A nanobody against a DUF4286 family protein

The surface this nanobody covers on its target, a DUF4286 family protein, runs from a helix bearing M73, through a long loop containing G77, M83 and L89, to a strand around F93. It offers mostly hydrophobic side chains, interspersed with backbone groups available for hydrogen bonding. All structures and binding outcomes here are computed, and none is measured.

The target sequence: MAEYKLLVLSNPVDGQDEEFNHWYDTVHLPDVLAVDGVVGAERFRLLSGDRWRYLAIYSLECDDPASVEAELMARAGTERMQMSAAFNLSDFFMGSAQSLAPYRPA

The starting nanobody, numbered sequentially along the chain rather than by an antibody scheme: EVQLVESGGGLVQPGGSLRLSCAASGGTISTFILGWFRQAPGKEREFVAAILSKGGITAYADSVKGRFTISADNSKNTAYLQMNSLKPEDTAVYYCAKFWSSSWEDWGQGTLVTVSS

Predicted structure:
Amino acid sequence: MAEYKLLVLSNPVDGQDEEFNHWYDTVHLPDVLAVDGVVGAERFRLLSGDRWRYLAIYSLECDDPASVEAELMARAGTERMQMSAAFNLSDFFMGSAQSLAPYRPA
Amino acid sequence: EVQLVESGGGLVQPGGSLRLSCAASGGTISTFILGWFRQAPGKEREFVAAILSKGGITAYADSVKGRFTISADNSKNTAYLQMNSLKPEDTAVYYCAKFWSSSWEDWGQGTLVTVSS
Repeated sequence: MAEYKLLVLSNPVDGQDEEFNHWYDTVHLPDVLAVDGVVGAERFRLLSGDRWRYLAIYSLECDDPASVEAELMARAGTERMQMSAAFNLSDFFMGSAQSLAPYRPA
Repeated sequence: EVQLVESGGGLVQPGGSLRLSCAASGGTISTFILGWFRQAPGKEREFVAAILSKGGITAYADSVKGRFTISADNSKNTAYLQMNSLKPEDTAVYYCAKFWSSSWEDWGQGTLVTVSS
């Protein structure tokens, strides 16, 4: 198994930030963490740019991050991963990345 | 790869209605987000509506809210765009597409809607 990050950049529907964040933190993160290969999550509010307001970064330990993405999409909208009407489907990004080399001071 | 085929376009008077269909094959529409887009002559393709059919979650561009309704019939593997109260500015080629990974892909060939005053 290798280590990857899965990045999701997204927006709430206008005026629905509270519902979006509540659903994300209390319903969505647990459901994403239940997918095999997802081992951690952290959410961020973006401080610059105007296209997306929120970022979720998931840590993956898996053989194939595309399989994790496929499972997420297969579950979305089902009882295993209930989606919120506050999630704006019109513009979001989901993609995975592999570390090129962690850099840390000695 | 999913094949998406749009139909139902035509000529309609302002204030009229049309229903577009997007029939899918090679994949199941309940497993991805399906979107409708449109492109008027000389303009960039723009988002119209999207549906995640499993949860009944939809999104609409501001310009069509209250007039257009996206829906899906999973038993027919087909999505629909009901367009009411049509205006001349709705004239465009309408495309359906699948959201996958981080982009809209598997675009259909489009169906022309002309709203003539």

Initially, the binder's CDR2 lies along the target loop, while CDR1 and CDR3 meet target M73 and F92. Each design makes replacements in the incumbent, the best binder so far.

The F99K variant is predicted to bind the target better. In CDR3, phenylalanine simply rests against target F92; lysine keeps that contact and adds a hydrogen bond to the F92 backbone. A long aliphatic stem ending in a donor plausibly suits both jobs. This becomes the incumbent.

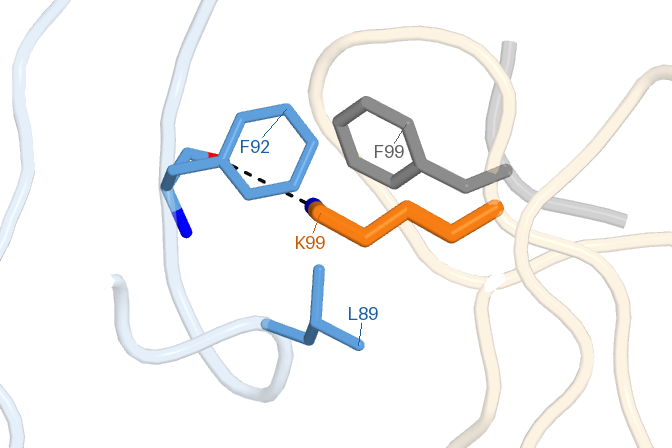
F99K beside target L89 and F92, with the old side chain gray, the new one orange and target residues blue. These views use one predicted model apiece and draw its polar contacts as dashes; the discussion ignores those that don't recur across predictions.

The likely effect of K99V/W104T is that modelled binding gets much weaker. The incumbent's K99 and W104 hydrogen-bond to the backbone of target F92 and S90, respectively, and with the shorter residues no reliable complex emerges. Either replacement could be responsible.

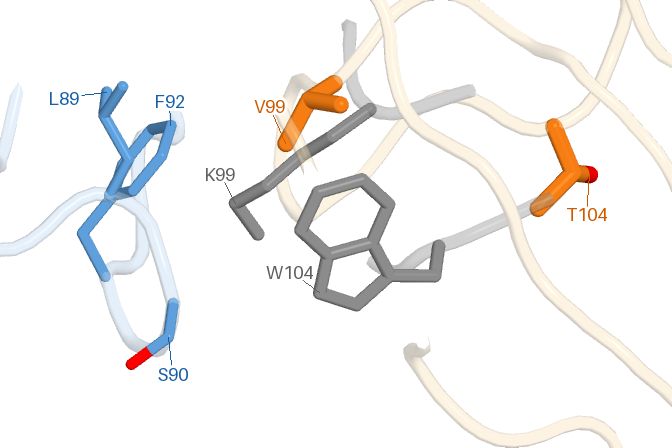
K99V/W104T with target L89, S90 and F92.

Under A50L, the interface is expected to weaken. This CDR2 alanine only grazes target L89, whereas leucine presses against L89 and S90. Meanwhile binder K54 loses its hold on target M73, A74 and G77, so the extra bulk may displace CDR2.

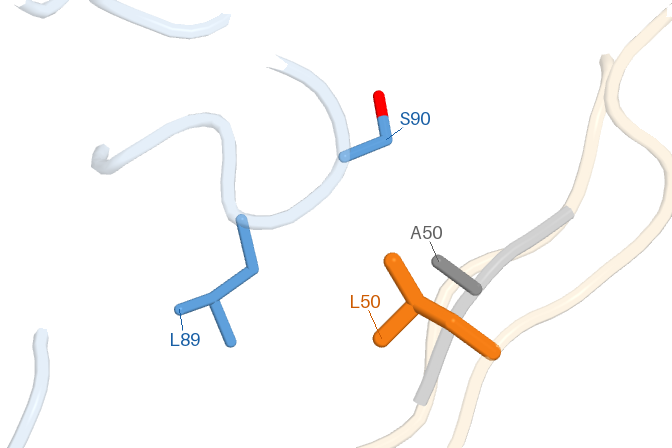
A50L with target L89 and S90.

The computed outcome of S102G is a gain in binding. Serine's contact with target F93 goes, and glycine bonds to target M94 backbone to backbone. Binder W100 also gains target L72 and a hydrogen bond to the E69 backbone, suggesting that glycine lets CDR3 settle differently. G102 is carried forward.

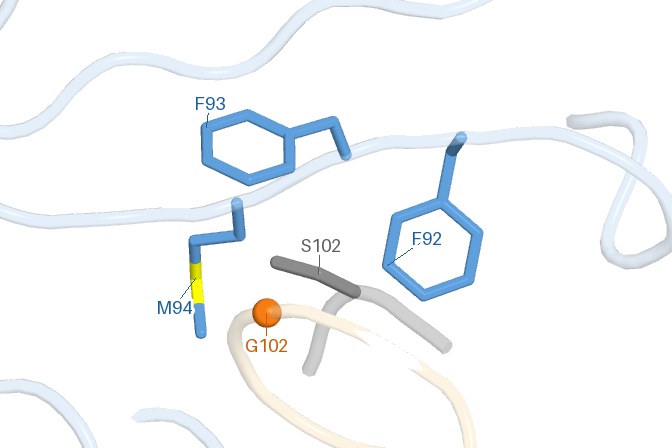
S102G with target F92, F93 and M94.

The T31S/K54G/K99I/G102N variant is predicted to bind far worse, and cannot be placed with confidence. It removes lysines that bond to the target backbone at M73, A74 and F92, along with the new glycine, so the causes cannot be separated.

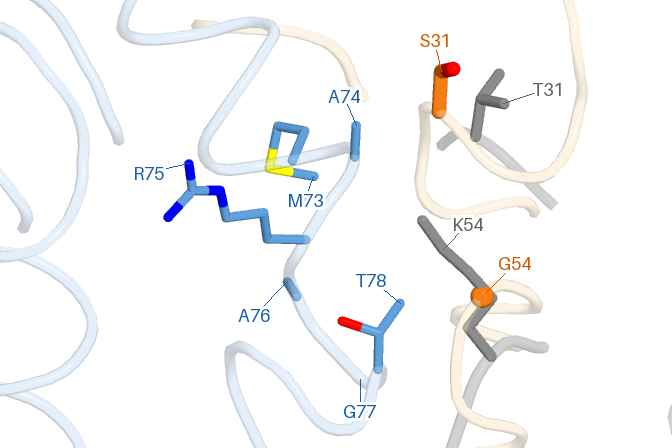
K54G and T31S near target M73 through T78.

The likely effect of F32M/L52Y/A59T/W100M is that predicted binding stays about the same. Binder Y52 and T59 gain hydrogen bonds to the backbone of target A76 and L89, but M100 gives up tryptophan's broad contact with the helix, and M32 makes no lasting contact. Gains and losses may cancel, and the incumbent stays.

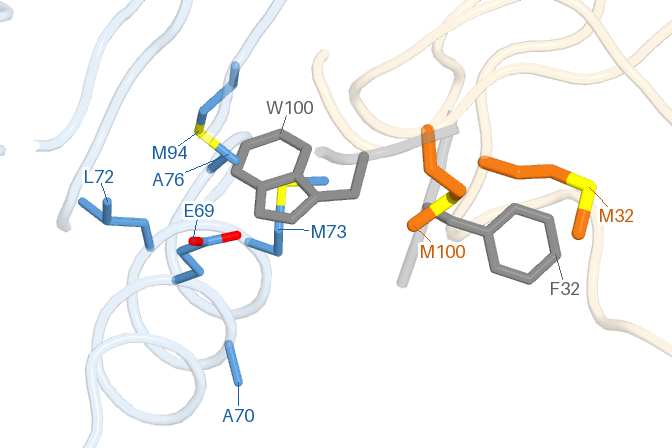
W100M and F32M near target E69, L72, M73 and M94.

Under T31M/L52Y/K99L/G102V, the modelled interface becomes much weaker, with no dependable binding position. Y52 also appears in the preceding design, so suspicion falls more on losing the backbone bonds of binder K99 and G102, though neither is isolated.

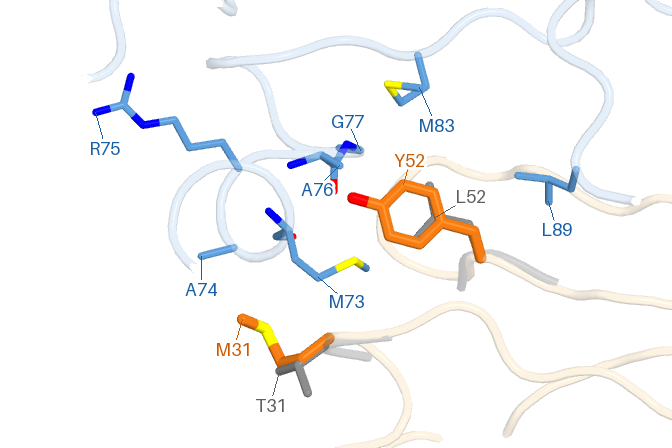
L52Y and T31M, laid onto the incumbent's pose, near target M73, A76, M83 and L89.

The predicted outcome of I33V/K54W/G55T/T58A is a large loss of binding. The replacements trim binder I33, which sits against target L89 and F92, and put bulk into the CDR2 turn beside target G77. Without a trustworthy complex, the contacts cannot say which matters.

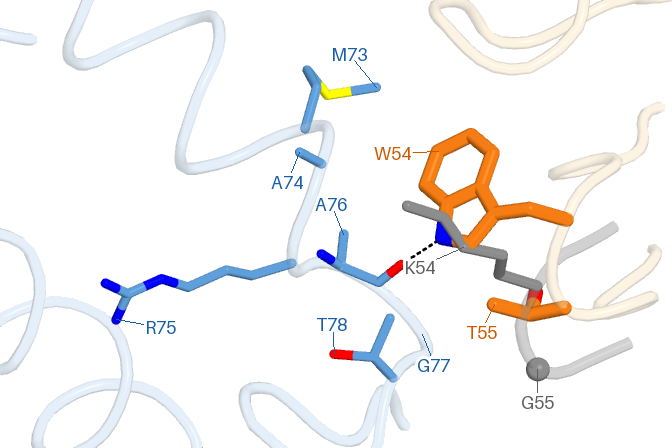
K54W and G55T near target M73 through T78.

The A59L/W100I variant is expected to bind better. Leucine reaches target N88 as well as L89 and S90, while isoleucine retains only M73 of tryptophan's partners. Binder G55 regains a backbone bond to target G77, and the backbone pairing with target M94 passes from G102 to S101. Better seating on the loop may outweigh the lost helix contacts. Both replacements enter the incumbent.

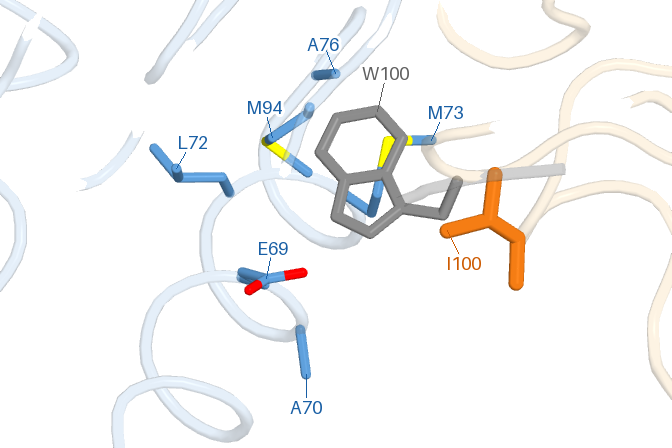
W100I with target E69, L72, M73 and M94.

The likely effect of K54E is weaker computed binding. Glutamate lies against target G77 and T78 but cannot donate lysine's hydrogen bond to the A74 backbone, and binder W104 loses its bond to target S90. Negative charge may also sit poorly among the carbonyls at this end of the helix.

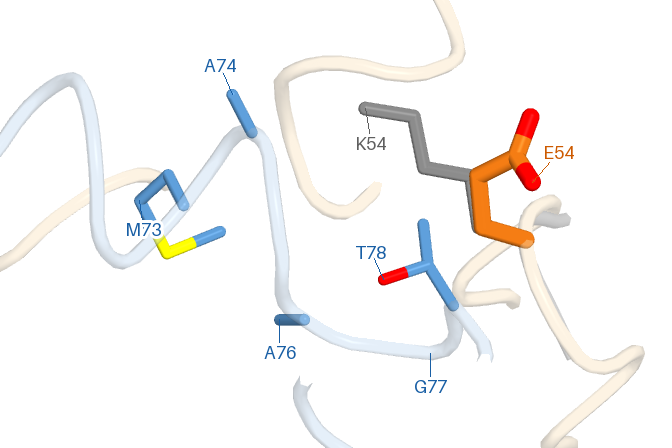
K54E with target A74, G77 and T78.

Under I33S, the interface is predicted to become far weaker, and no convincing arrangement is found. In CDR1, isoleucine lies against target L89 and F92. A small polar serine presumably leaves that hydrophobic patch uncovered.

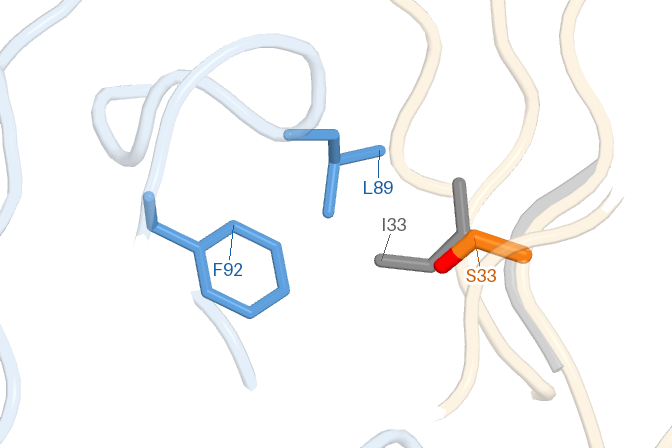
I33S, laid onto the incumbent's pose, with target L89 and F92.

The modelled outcome of I57M/I100H is a large loss of binding. Methionine keeps target M83 and L89, but histidine only skims M73, where isoleucine makes steady contact. Binder K54 and G55 also lose their hydrogen bonds to target A74 and G77. Either replacement might unsettle that turn.

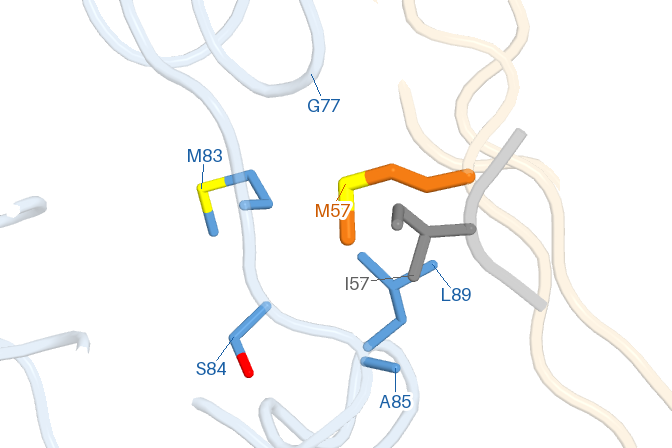
I57M with target M83, A85 and L89.

The I33L variant is predicted to bind far worse. Leucine keeps target F92 but loses L89, the nanobody shifts, and CDR2 loses its hydrogen bonds to target A74 and G77. Taken with serine, this suggests that position 33 needs isoleucine's shape as well as its hydrophobicity.

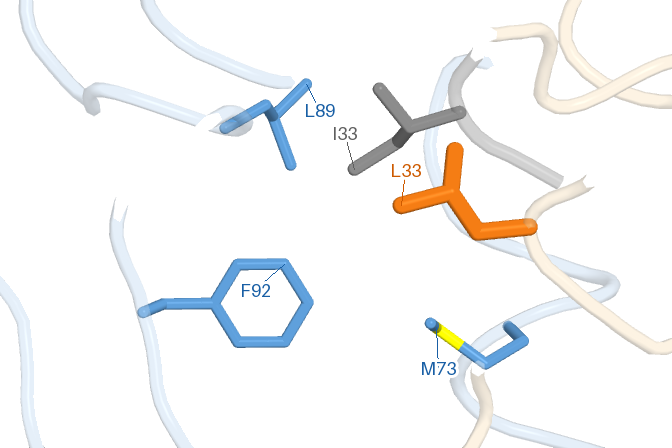
I33L with target M73, L89 and F92.

The likely effect of F32G/I57L/I100W/S101T is that modelled binding gets stronger. Binder L57 keeps target M83 and trades L89 for S84 and A85. The restored W100 spreads over target L72, M73, A76 and M94 and bonds to the E69 backbone. T101 touches target E69 and M94, handing the backbone pairing back to G102. G32 hardly meets the target, although neighboring T31 now reaches target M73. No single replacement can take the credit, and all are carried forward.

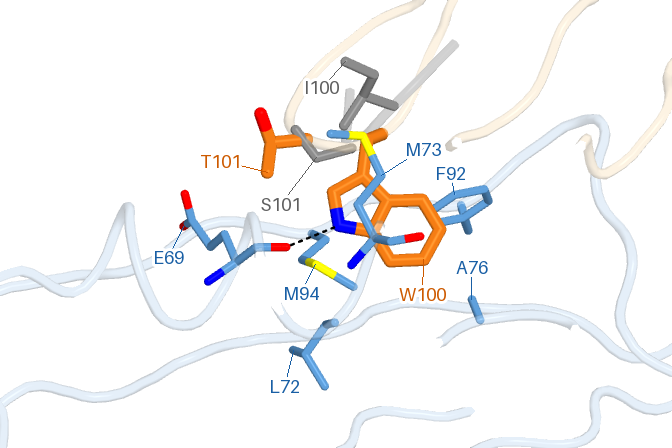
I100W and S101T with target E69, L72, M73 and M94.

Under T101Y, the interface is expected to become weaker. Tyrosine adds target A70 and M73 to threonine's contacts, but binder W100 loses target L72 and its bond to E69. The new ring seems to compete with its neighbor for the helix.

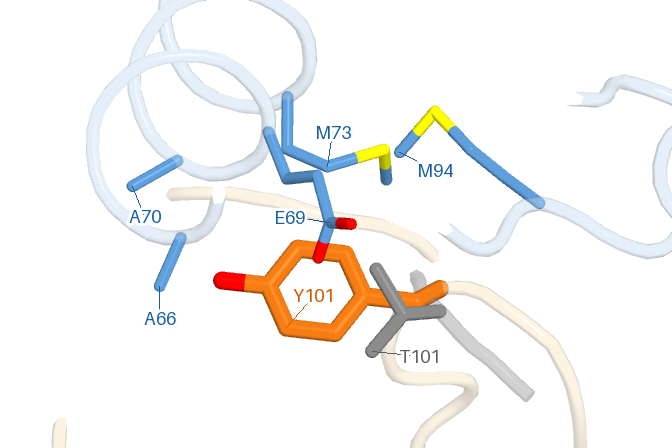
T101Y with target E69, A70, M73 and M94.

The computed outcome of T31Y/G55I/L57W/G102L is a large loss of binding, leaving no credible placement. Every replacement adds bulk, including at the glycines beside target G77 and M94. Crowding or backbone strain is plausible, but cannot be localized.

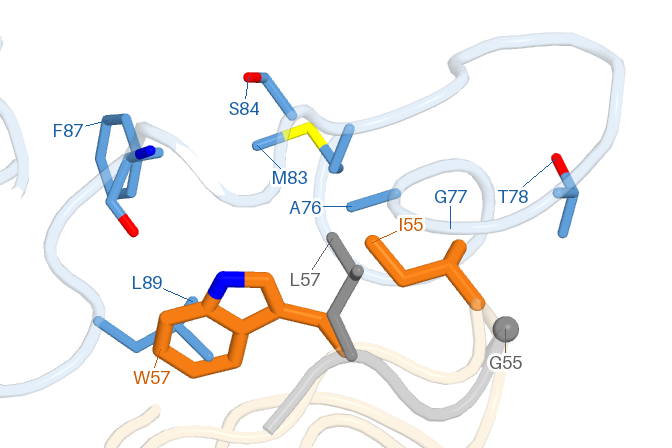
L57W and G55I, laid onto the incumbent's pose, near target G77, M83 and S84.

The L57Y/L59F/K99E/T101L variant is predicted to bind worse. Y57 bonds to the backbone of target S84 and A85, F59 reaches target V13, and L101 adds target M73. However, E99 touches target F92 without lysine's hydrogen bond. That fits a need for a donor at 99, though the other replacements cloud the inference.

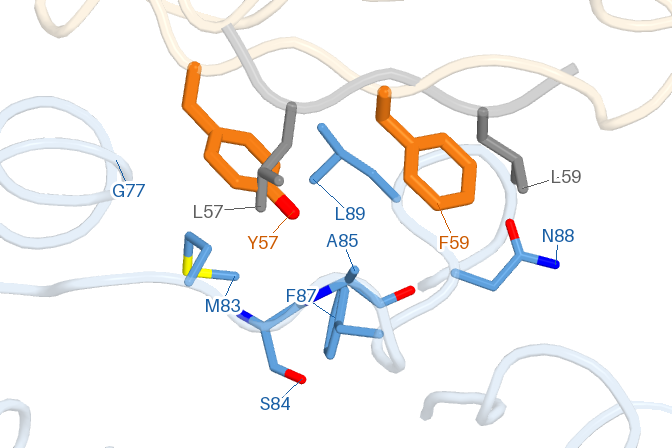
L57Y and L59F with target M83, S84, A85, N88 and L89.

The likely effect of G55E/L59Y is neither stronger nor weaker predicted binding. Glutamate reaches target Q82 and bonds to the M83 backbone, while tyrosine adds target V13 and a hydrogen bond to N88. The contacts do not explain why this brings no gain, and the incumbent stays.

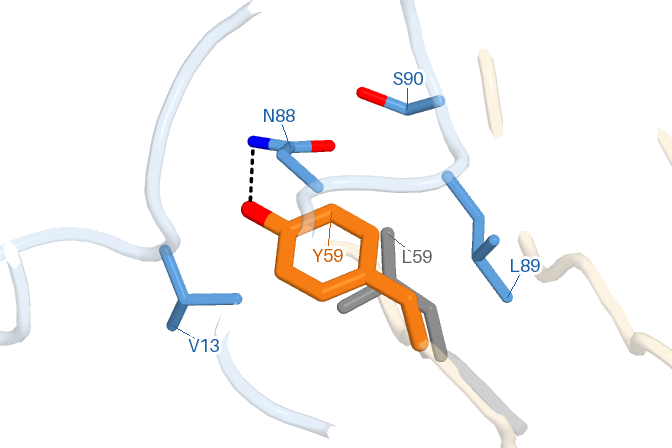
L59Y with target V13, N88, L89 and S90.

Under G32F/L57I, the modelled interface becomes weaker. Isoleucine trades target S84 and A85 back for L89, while position 32 only brushes target M73 either way. Since W100 and T101 remain, this reversal suggests that G32, L57 or both contribute in their own right.

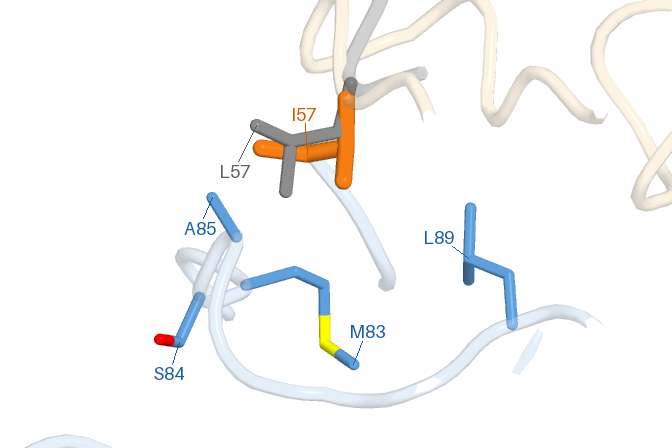
L57I with target M83, S84, A85 and L89.

The best design overall carries F32G/I57L/A59L/F99K/S101T/S102G. It is predicted to bind far better than the start, with a confidently modelled interface.

Its sequence: EVQLVESGGGLVQPGGSLRLSCAASGGTISTGILGWFRQAPGKEREFVAAILSKGGLTLYADSVKGRFTISADNSKNTAYLQMNSLKPEDTAVYYCAKKWTGSWEDWGQGTLVTVSS

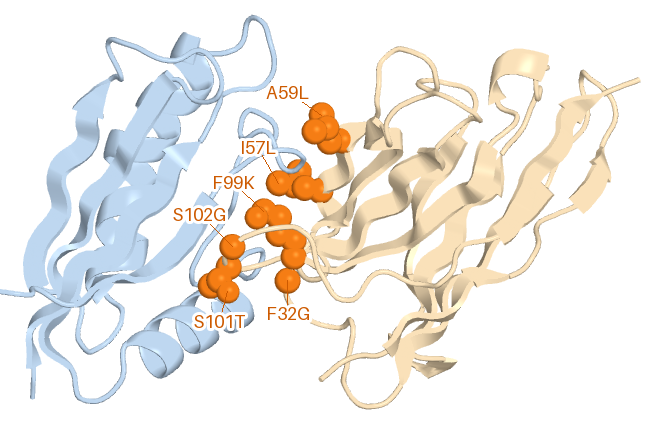
The final complex, with the target pale blue, the binder pale orange and side chains that differ from the start as orange spheres.

The predictions favor a binder that fits this target's hydrophobic side chains closely while hydrogen-bonding to its backbone. At the center they favor isoleucine at 33 against target L89 and F92, lysine at 99 donating to the F92 backbone, and glycine at 102 beside target M94. Tryptophan at 100 covers the helix, although some designs do well without it, and a modest threonine at 101 leaves it room. Along the target loop, the preferred design has leucines at 57 and 59, lysine at 54, and W104 bonding to target S90. The predictions argue against reshaping position 33, putting leucine at 50, tyrosine at 101 or glutamate at 54, and against combinations that remove K99 or enlarge G102. Extra contacts tend not to help when they cost a neighbor its grip on the target's backbone.